# Reading a nanobody interface with a carrier domain

The target is a carrier domain-containing protein from Planctomycetota, possibly just one domain of it.

Target sequence: MSNQVIDASTILSWLQNRISQELGCTVDEVDFDQPLDLLGLDSVSLLWIAGELAEWLKIEITTSMVFEDTSLPVLSQKTYALYVASNSAT

Starting nanobody: QVQLQESGGGLVQAGGSLRLSCAGSGRSLSVYSMAWFRQAPGKEREFVSSIRWEDGSTVYRDSVKGRFTIARDNAANAVYLQMNSLKPEDTAVYYCAALELDVVRLYWGQGTQVTVSS

The predicted pose of the binder on its target:
Amino acid sequence: MSNQVIDASTILSWLQNRISQELGCTVDEVDFDQPLDLLGLDSVSLLWIAGELAEWLKIEITTSMVFEDTSLPVLSQKTYALYVASNSAT
Amino acid sequence: QVQLQESGGGLVQAGGSLRLSCAGSGRSLSVYSMAWFRQAPGKEREFVSSIRWEDGSTVYRDSVKGRFTIARDNAANAVYLQMNSLKPEDTAVYYCAALELDVVRLYWGQGTQVTVSS
């Protein structure tokens, strides 16, 4: 259920909140500009979060997108691009 | 393609216990990461717990830590959620999910209703 326009900033906010929930801390306590593997999440948690994101946006996310030395802002831009592409295709 | 069938839901008094089961067919669950999600009336589906099949490592949402236990059973091709000290807030439809790791894809069961009365 979504009541809002989805853009890269919306995706980023969702990811920040979801990751902070997983870590048991507030959004302000995490440096989201560092690579994902340095955030303190295990790989399984990251993949579940990516799966939740893929389900929300109705896109396909690969493990390479999650683990290729990327950061949350980069991931949000990549997934937004996929979201836009899926909506413009028939 | 994997099929997931939940069972074990029902009506229970607050403080009680239930054990949910998720049976897999069509493929061994050992190739997936497995999880339980739940959806209460009028709310978004939310993560409850996950287990990585390979090493048995688990994750729990904070509100269920110490009360719920996720477990796997290779021989039965199944995952369980032991729910103790149930609260009315735990009332929801509980879904079993499998995460395919190559392409990050979720497979869902049909859900089982858990109702906790006060």

The target site combines helical residues, including Val44, Leu47, Trp48, Ala50, Gly51, Glu52 and Glu55, with a loop from Glu60 to Thr62 and neighbouring Thr63. Every structure and binding verdict here comes from computation, not experiment.

Numbering is sequential along each chain, not by an antibody scheme. All changes are in the binder, and each mutant is built on and compared with the current lead, initially the starting nanobody.

## Around the target's Trp48

Problem: Binder Arg52 touches target Val44, Ala98 grazes Trp48, and Leu106 lies against Trp48, Gly51 and Glu52. What do Arg52Glu, Ala98Gly and Leu106Lys do together?

Solution: The mutant comes out far behind in the prediction and cannot be placed reliably. Burying lysine's charge against the target's tryptophan may be costly, though any of the changes could contribute.

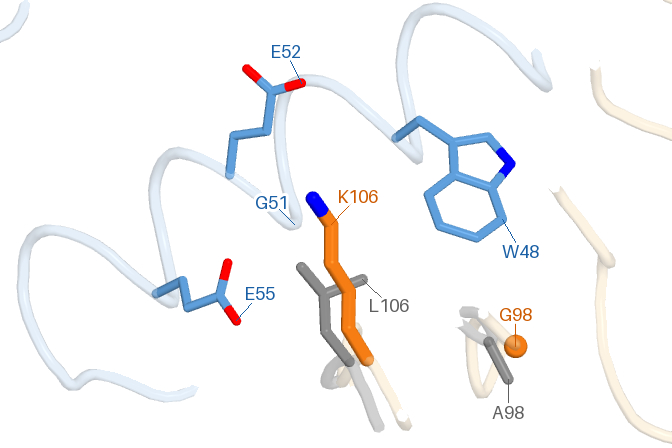
Leu106Lys and Ala98Gly near target Trp48, Gly51 and Glu52, with old side chains gray, new ones orange and target residues blue. Each close-up shows one of several predicted models, with close polar atoms joined by dashes; the text follows the consensus of the predictions, so the two can differ.

Problem: In CDR3, Val103 rests against target Glu60. How does Val103Ile fare?

Solution: Predicted affinity is essentially unchanged, so the current lead stays. Isoleucine keeps the contact, and binder Leu101 gains a backbone hydrogen bond to target Thr63, without evident benefit.

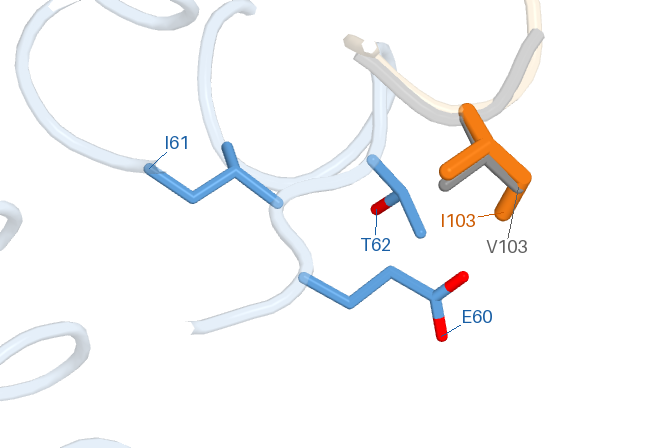
Val103Ile beside target Glu60, Ile61 and Thr62.

Problem: Leu99 sits against target Leu47 and Trp48. What follows from Leu99Phe?

Solution: The modelled interface deteriorates sharply, leaving no dependable binding arrangement. Phenylalanine is also hydrophobic, so its larger, flat shape is the likely difficulty.

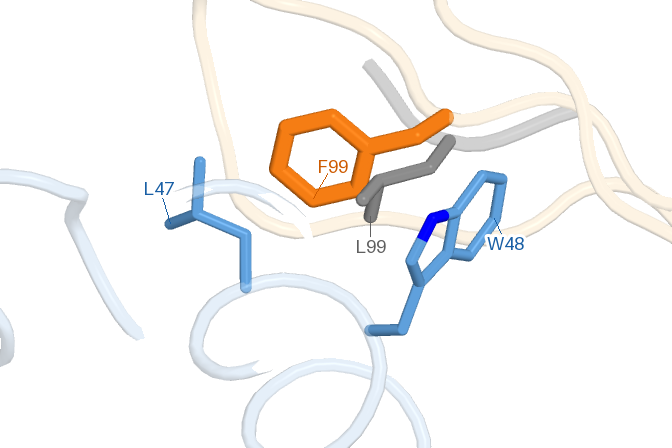
Leu99Phe beside target Leu47 and Trp48.

Problem: CDR1's Ser33 touches and hydrogen-bonds to target Trp48, which Leu99 also contacts. What about Ser33Thr with Leu99His?

Solution: Predicted affinity decreases, and the binder's position becomes uncertain. A polar ring probably replaces leucine poorly, although threonine's effect is not isolated.

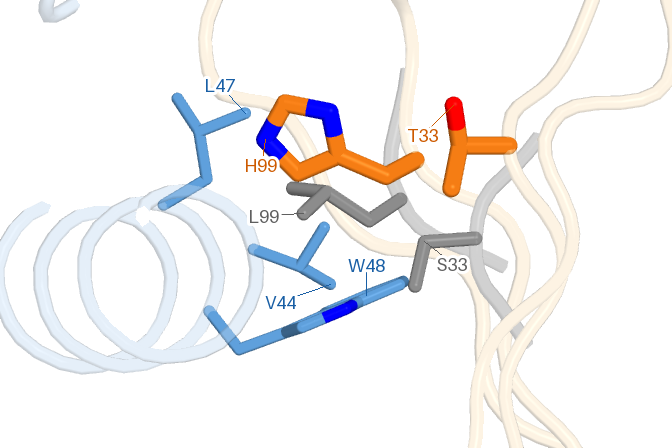
Leu99His and Ser33Thr near target Val44, Leu47 and Trp48.

Problem: Ala97 and Leu106 touch target Trp48, and Val103 touches Glu60. How do Ala97Ile, Val103Leu and Leu106Thr compare?

Solution: They fall far behind in the prediction, with no trustworthy docking. Isoleucine may crowd the target's Trp48, while threonine would offer it less nonpolar surface.

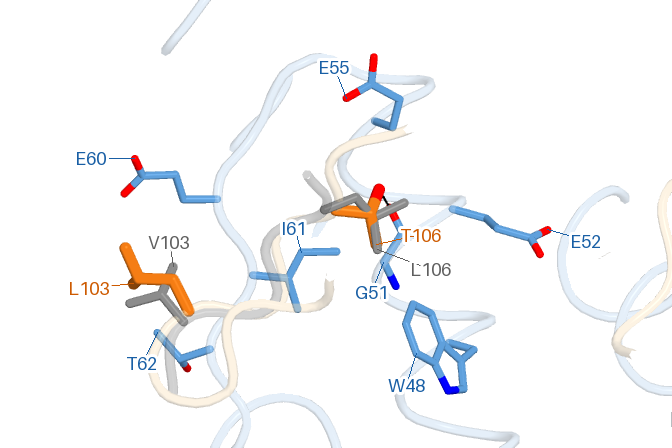
Leu106Thr and Val103Leu near target Trp48, Glu52 and Glu60.

## CDR3 along the target loop

Problem: Val104 contacts target Ala50, Ile61, Thr62 and Thr63, and its backbone hydrogen-bonds to that of Ile61. Leu106 covers Trp48, Gly51 and Glu52. What do Val104Ile and Leu106Ile bring?

Solution: The modelled interface improves, and this mutant becomes the current lead. Both positions keep their partners and the backbone bond survives, suggesting a snugger fit from either isoleucine or both.

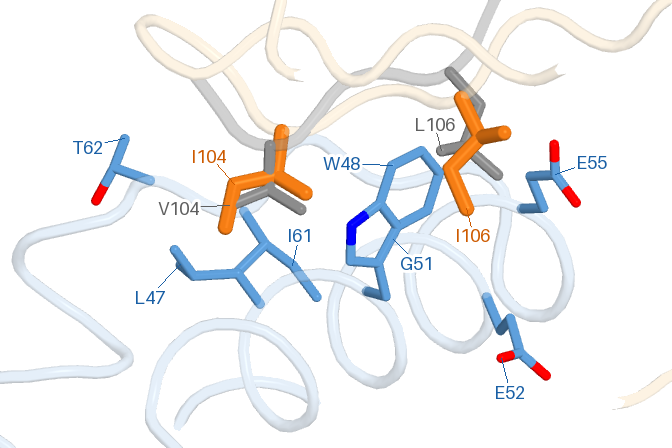
Val104Ile and Leu106Ile near target Trp48, Gly51 and Ile61.

Problem: Asp102 brushes target Thr62, and Ile104 retains its backbone bond to Ile61. What happens with Asp102Asn and Ile104Phe?

Solution: Predicted affinity decreases. Phe104 additionally reaches target Leu47 and Gly51 but loses the backbone bond, Asn102 has no stable partner, and Val103 leaves target Glu60. The binder's framework picks up target Met1 and Arg18, suggesting that the ring shifts the whole nanobody.

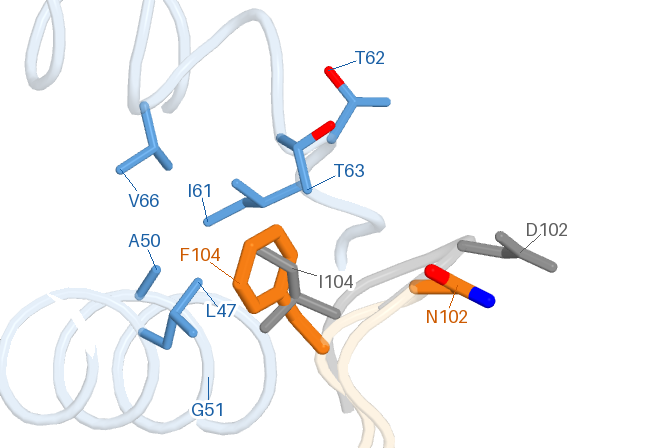
Ile104Phe and Asp102Asn near target Leu47, Ala50, Ile61 and Thr63.

Problem: Trp53 makes no lasting target contact, Asp102 skims target Thr62, and Val103 meets Glu60. Where do Trp53Gly, Asp102Glu and Val103Ile land?

Solution: They come out ahead in the prediction and are carried forward. Glu102 forms backbone hydrogen bonds with target Thr63, Ile103 keeps Glu60, and Gly53 has no steady contact. Since Val103Ile alone was neutral earlier, the new bonds are a plausible explanation, though Trp53Gly may help indirectly.

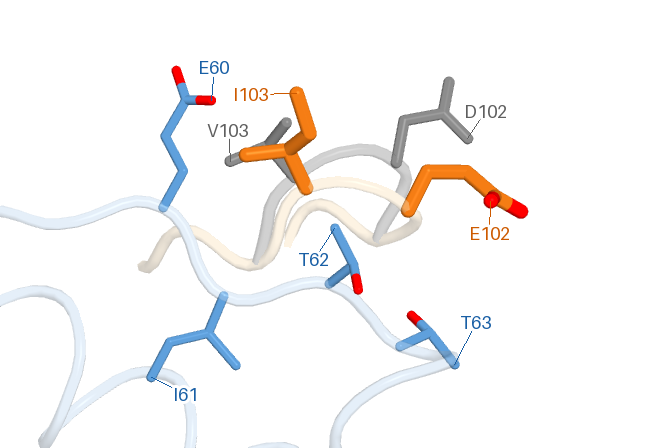
Val103Ile and Asp102Glu beside target Glu60, Thr62 and Thr63.

Problem: Met34 grazes target Trp48, Ile103 touches Glu60, and Ile104 nestles between Ala50 and the target loop. What results from Met34Phe, Ile103Leu and Ile104Thr?

Solution: Predicted affinity drops steeply. Phe34 and Leu103 make only faint contact. Thr104 hydrogen-bonds to the backbone of target Ile61 but packs only against Ala50, and binder Leu101 leaves target Leu47. Lost nonpolar contact seems to outweigh polar gains, including a salt bridge from binder Arg105 to target Glu60.

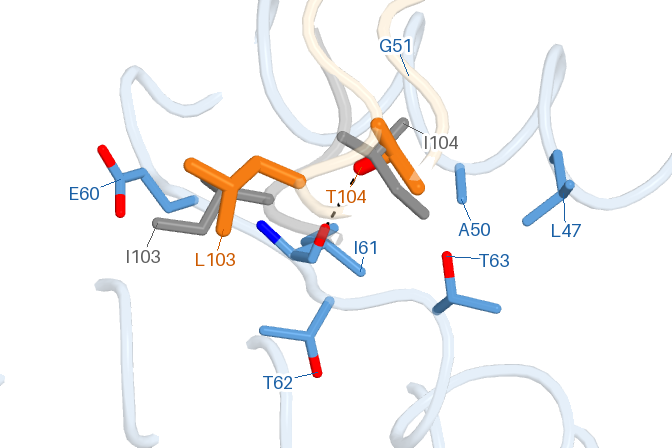
Ile104Thr and Ile103Leu near target Ala50, Glu60 and Ile61.

## Facing the target's Leu47 and Trp48

Problem: Ser33 now lightly touches target Val44 and Trp48, while Leu99 and Ile106 both press on Trp48. How do Ser33Gly, Leu99Val and Ile106Thr perform?

Solution: The modelled interface deteriorates badly, and no reliable complex emerges. Every side chain shrinks, probably leaving the target's tryptophan poorly covered.

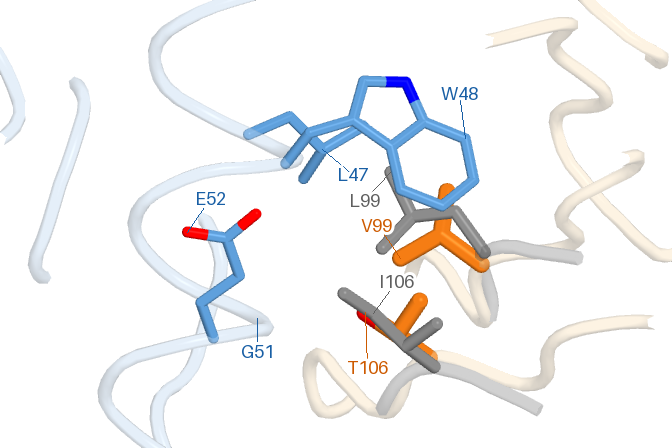
Ile106Thr and Leu99Val near target Leu47, Trp48 and Glu52.

Problem: Leu99 contacts target Leu47 and Trp48, and Ile106 contacts Trp48, Gly51 and Glu52. What is the effect of Leu99Ile and Ile106Tyr?

Solution: This pair trails far behind in the prediction, its placement uncertain. Tyrosine may be too bulky against the target helix, or isoleucine may branch too near the backbone for position 99.

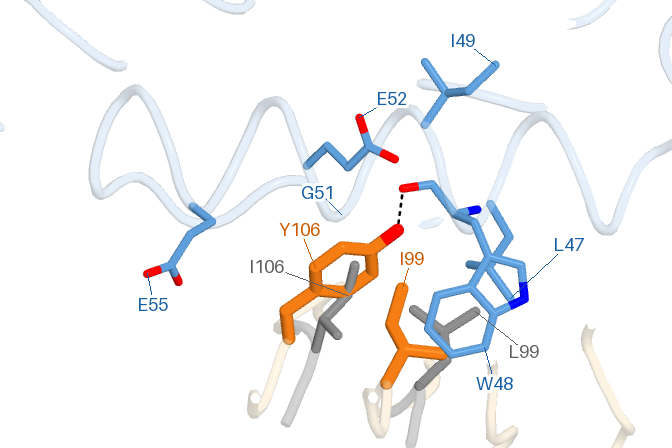
Ile106Tyr and Leu99Ile near target Leu47, Trp48 and Gly51.

Problem: Ala97 touches target Trp48, and Leu101 touches Leu47. What do Ala97Asn and Leu101Phe do?

Solution: Predicted affinity decreases greatly. Asn97 adds a hydrogen bond to target Trp48 and Phe101 keeps Leu47, but binder Ile106 loses Trp48 and gains Glu55. The larger residues may displace CDR3.

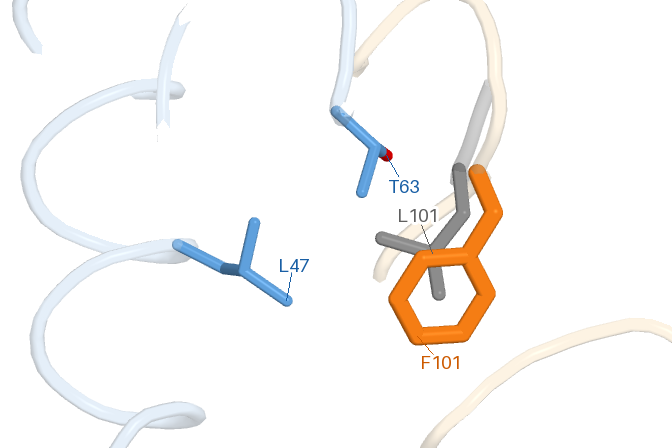
Leu101Phe beside target Leu47 and Thr63.

Problem: Ser33 skims target Val44 and Trp48, Leu99 covers Leu47 and Trp48, and Ile103 meets Glu60. What about Ser33Phe, Leu99Gly and Ile103Leu?

Solution: The prediction puts this mutant far behind and offers no credible arrangement. Removing the leucine side chain probably opens a gap, though the other changes may also matter.

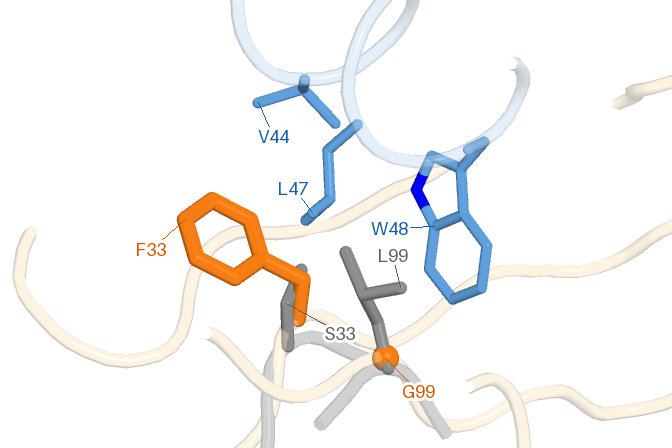
Ser33Phe and Leu99Gly near target Val44, Leu47 and Trp48.

## CDR1 near the target's Val44

Problem: Ser33 lies at the fringe of target Val44 and Trp48, and CDR2's Val59 touches Asp42. How do Ser33His and Val59Trp fare?

Solution: The modelled interface holds about level, and the current lead remains. His33 sits more firmly against target Val44 and Trp48, while Trp59 meets Glu22 instead of Asp42. The extra bulk brings no evident net gain.

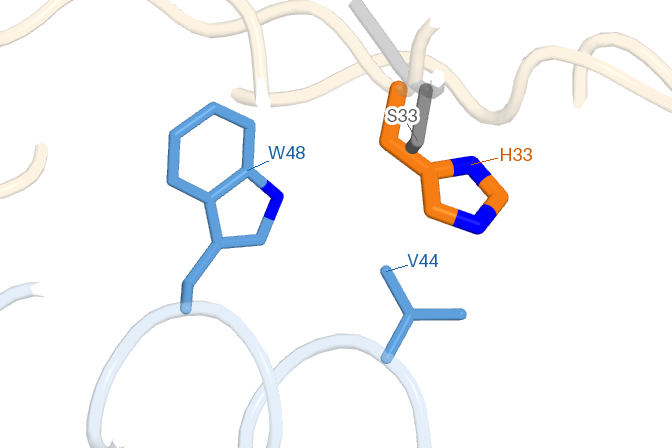
Ser33His beside target Val44 and Trp48.

Problem: Ser33 still only brushes target Val44 and Trp48. What does Ser33Asp do alone?

Solution: Predicted affinity increases, making this the current lead. Asp33 merely grazes target Trp48, so the contacts do not explain the gain.

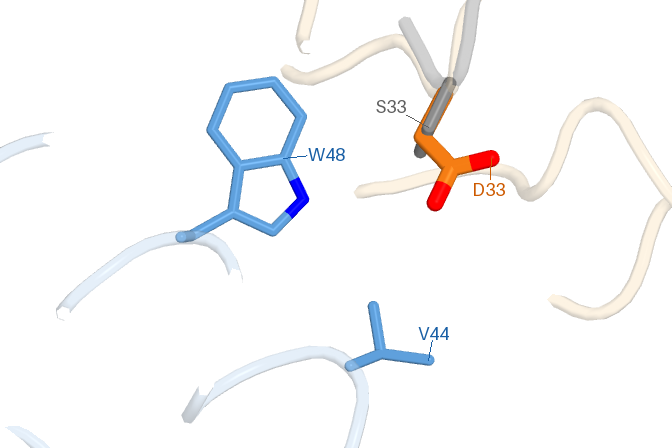
Ser33Asp beside target Val44 and Trp48.

Problem: Asp33 grazes target Trp48, and Leu99 spans Leu47 and Trp48. What follows from Asp33Leu and Leu99Val?

Solution: The modelled interface deteriorates severely. Leu33 touches target Val44, but Val99 keeps only Trp48, apparently too short to reach Leu47. Binder Ile104 picks up Leu47, while Arg52 and Ile106 lose target Val44 and Glu52 respectively.

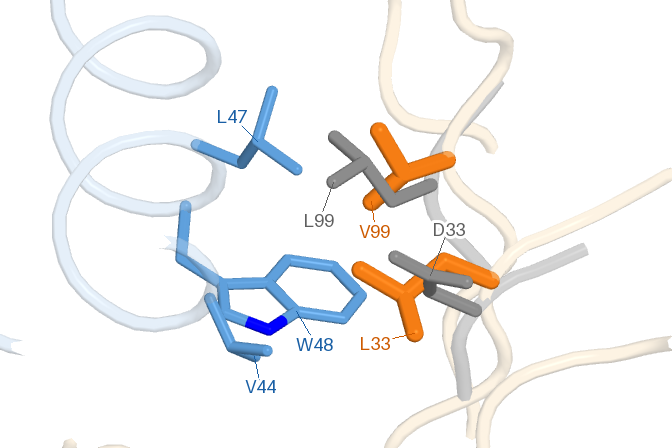
Leu99Val and Asp33Leu near target Val44, Leu47 and Trp48.

## The whole interface

The best design carries Ser33Asp, Trp53Gly, Asp102Glu, Val103Ile, Val104Ile and Leu106Ile. It comes out far ahead of the start in the prediction, with moderate confidence in its modelled interface.

Final sequence: QVQLQESGGGLVQAGGSLRLSCAGSGRSLSVYDMAWFRQAPGKEREFVSSIRGEDGSTVYRDSVKGRFTIARDNAANAVYLQMNSLKPEDTAVYYCAALELEIIRIYWGQGTQVTVSS

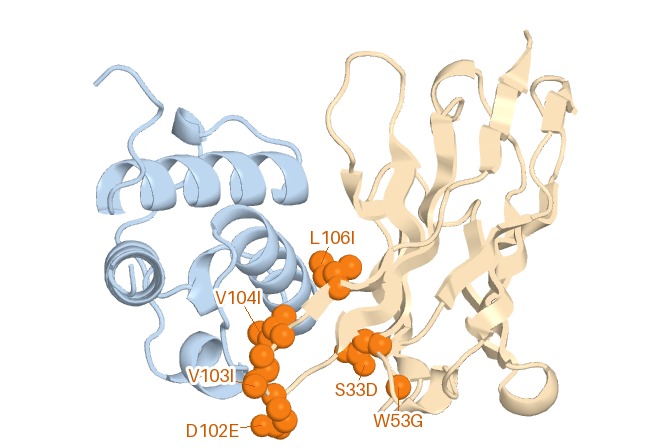
The final complex, with the target pale blue, the binder pale orange and side chains that differ from the start as orange spheres.

The predictions favor a close, mostly nonpolar fit around target Leu47 and Trp48, built from binder Ala35, Phe37, Ala97, Leu99, Leu101 and Ile106. Leucine at 99 looks especially important, since every mutant replacing it falls behind, although only phenylalanine is tested alone.

Along the target loop, they favor Ile103 against Glu60, Ile104 between Ala50 and Ile61, and backbone hydrogen bonds from binder positions 102 and 104 to target Thr63 and Ile61. Aspartate is preferred at binder position 33, and framework Arg45 and Trp108 make polar contacts with target Glu55.

Judging mostly from combined changes, the predictions discourage larger residues at binder position 97, aromatic rings at 99, 101, 104 and 106, and polar replacements at 99, 104 and 106.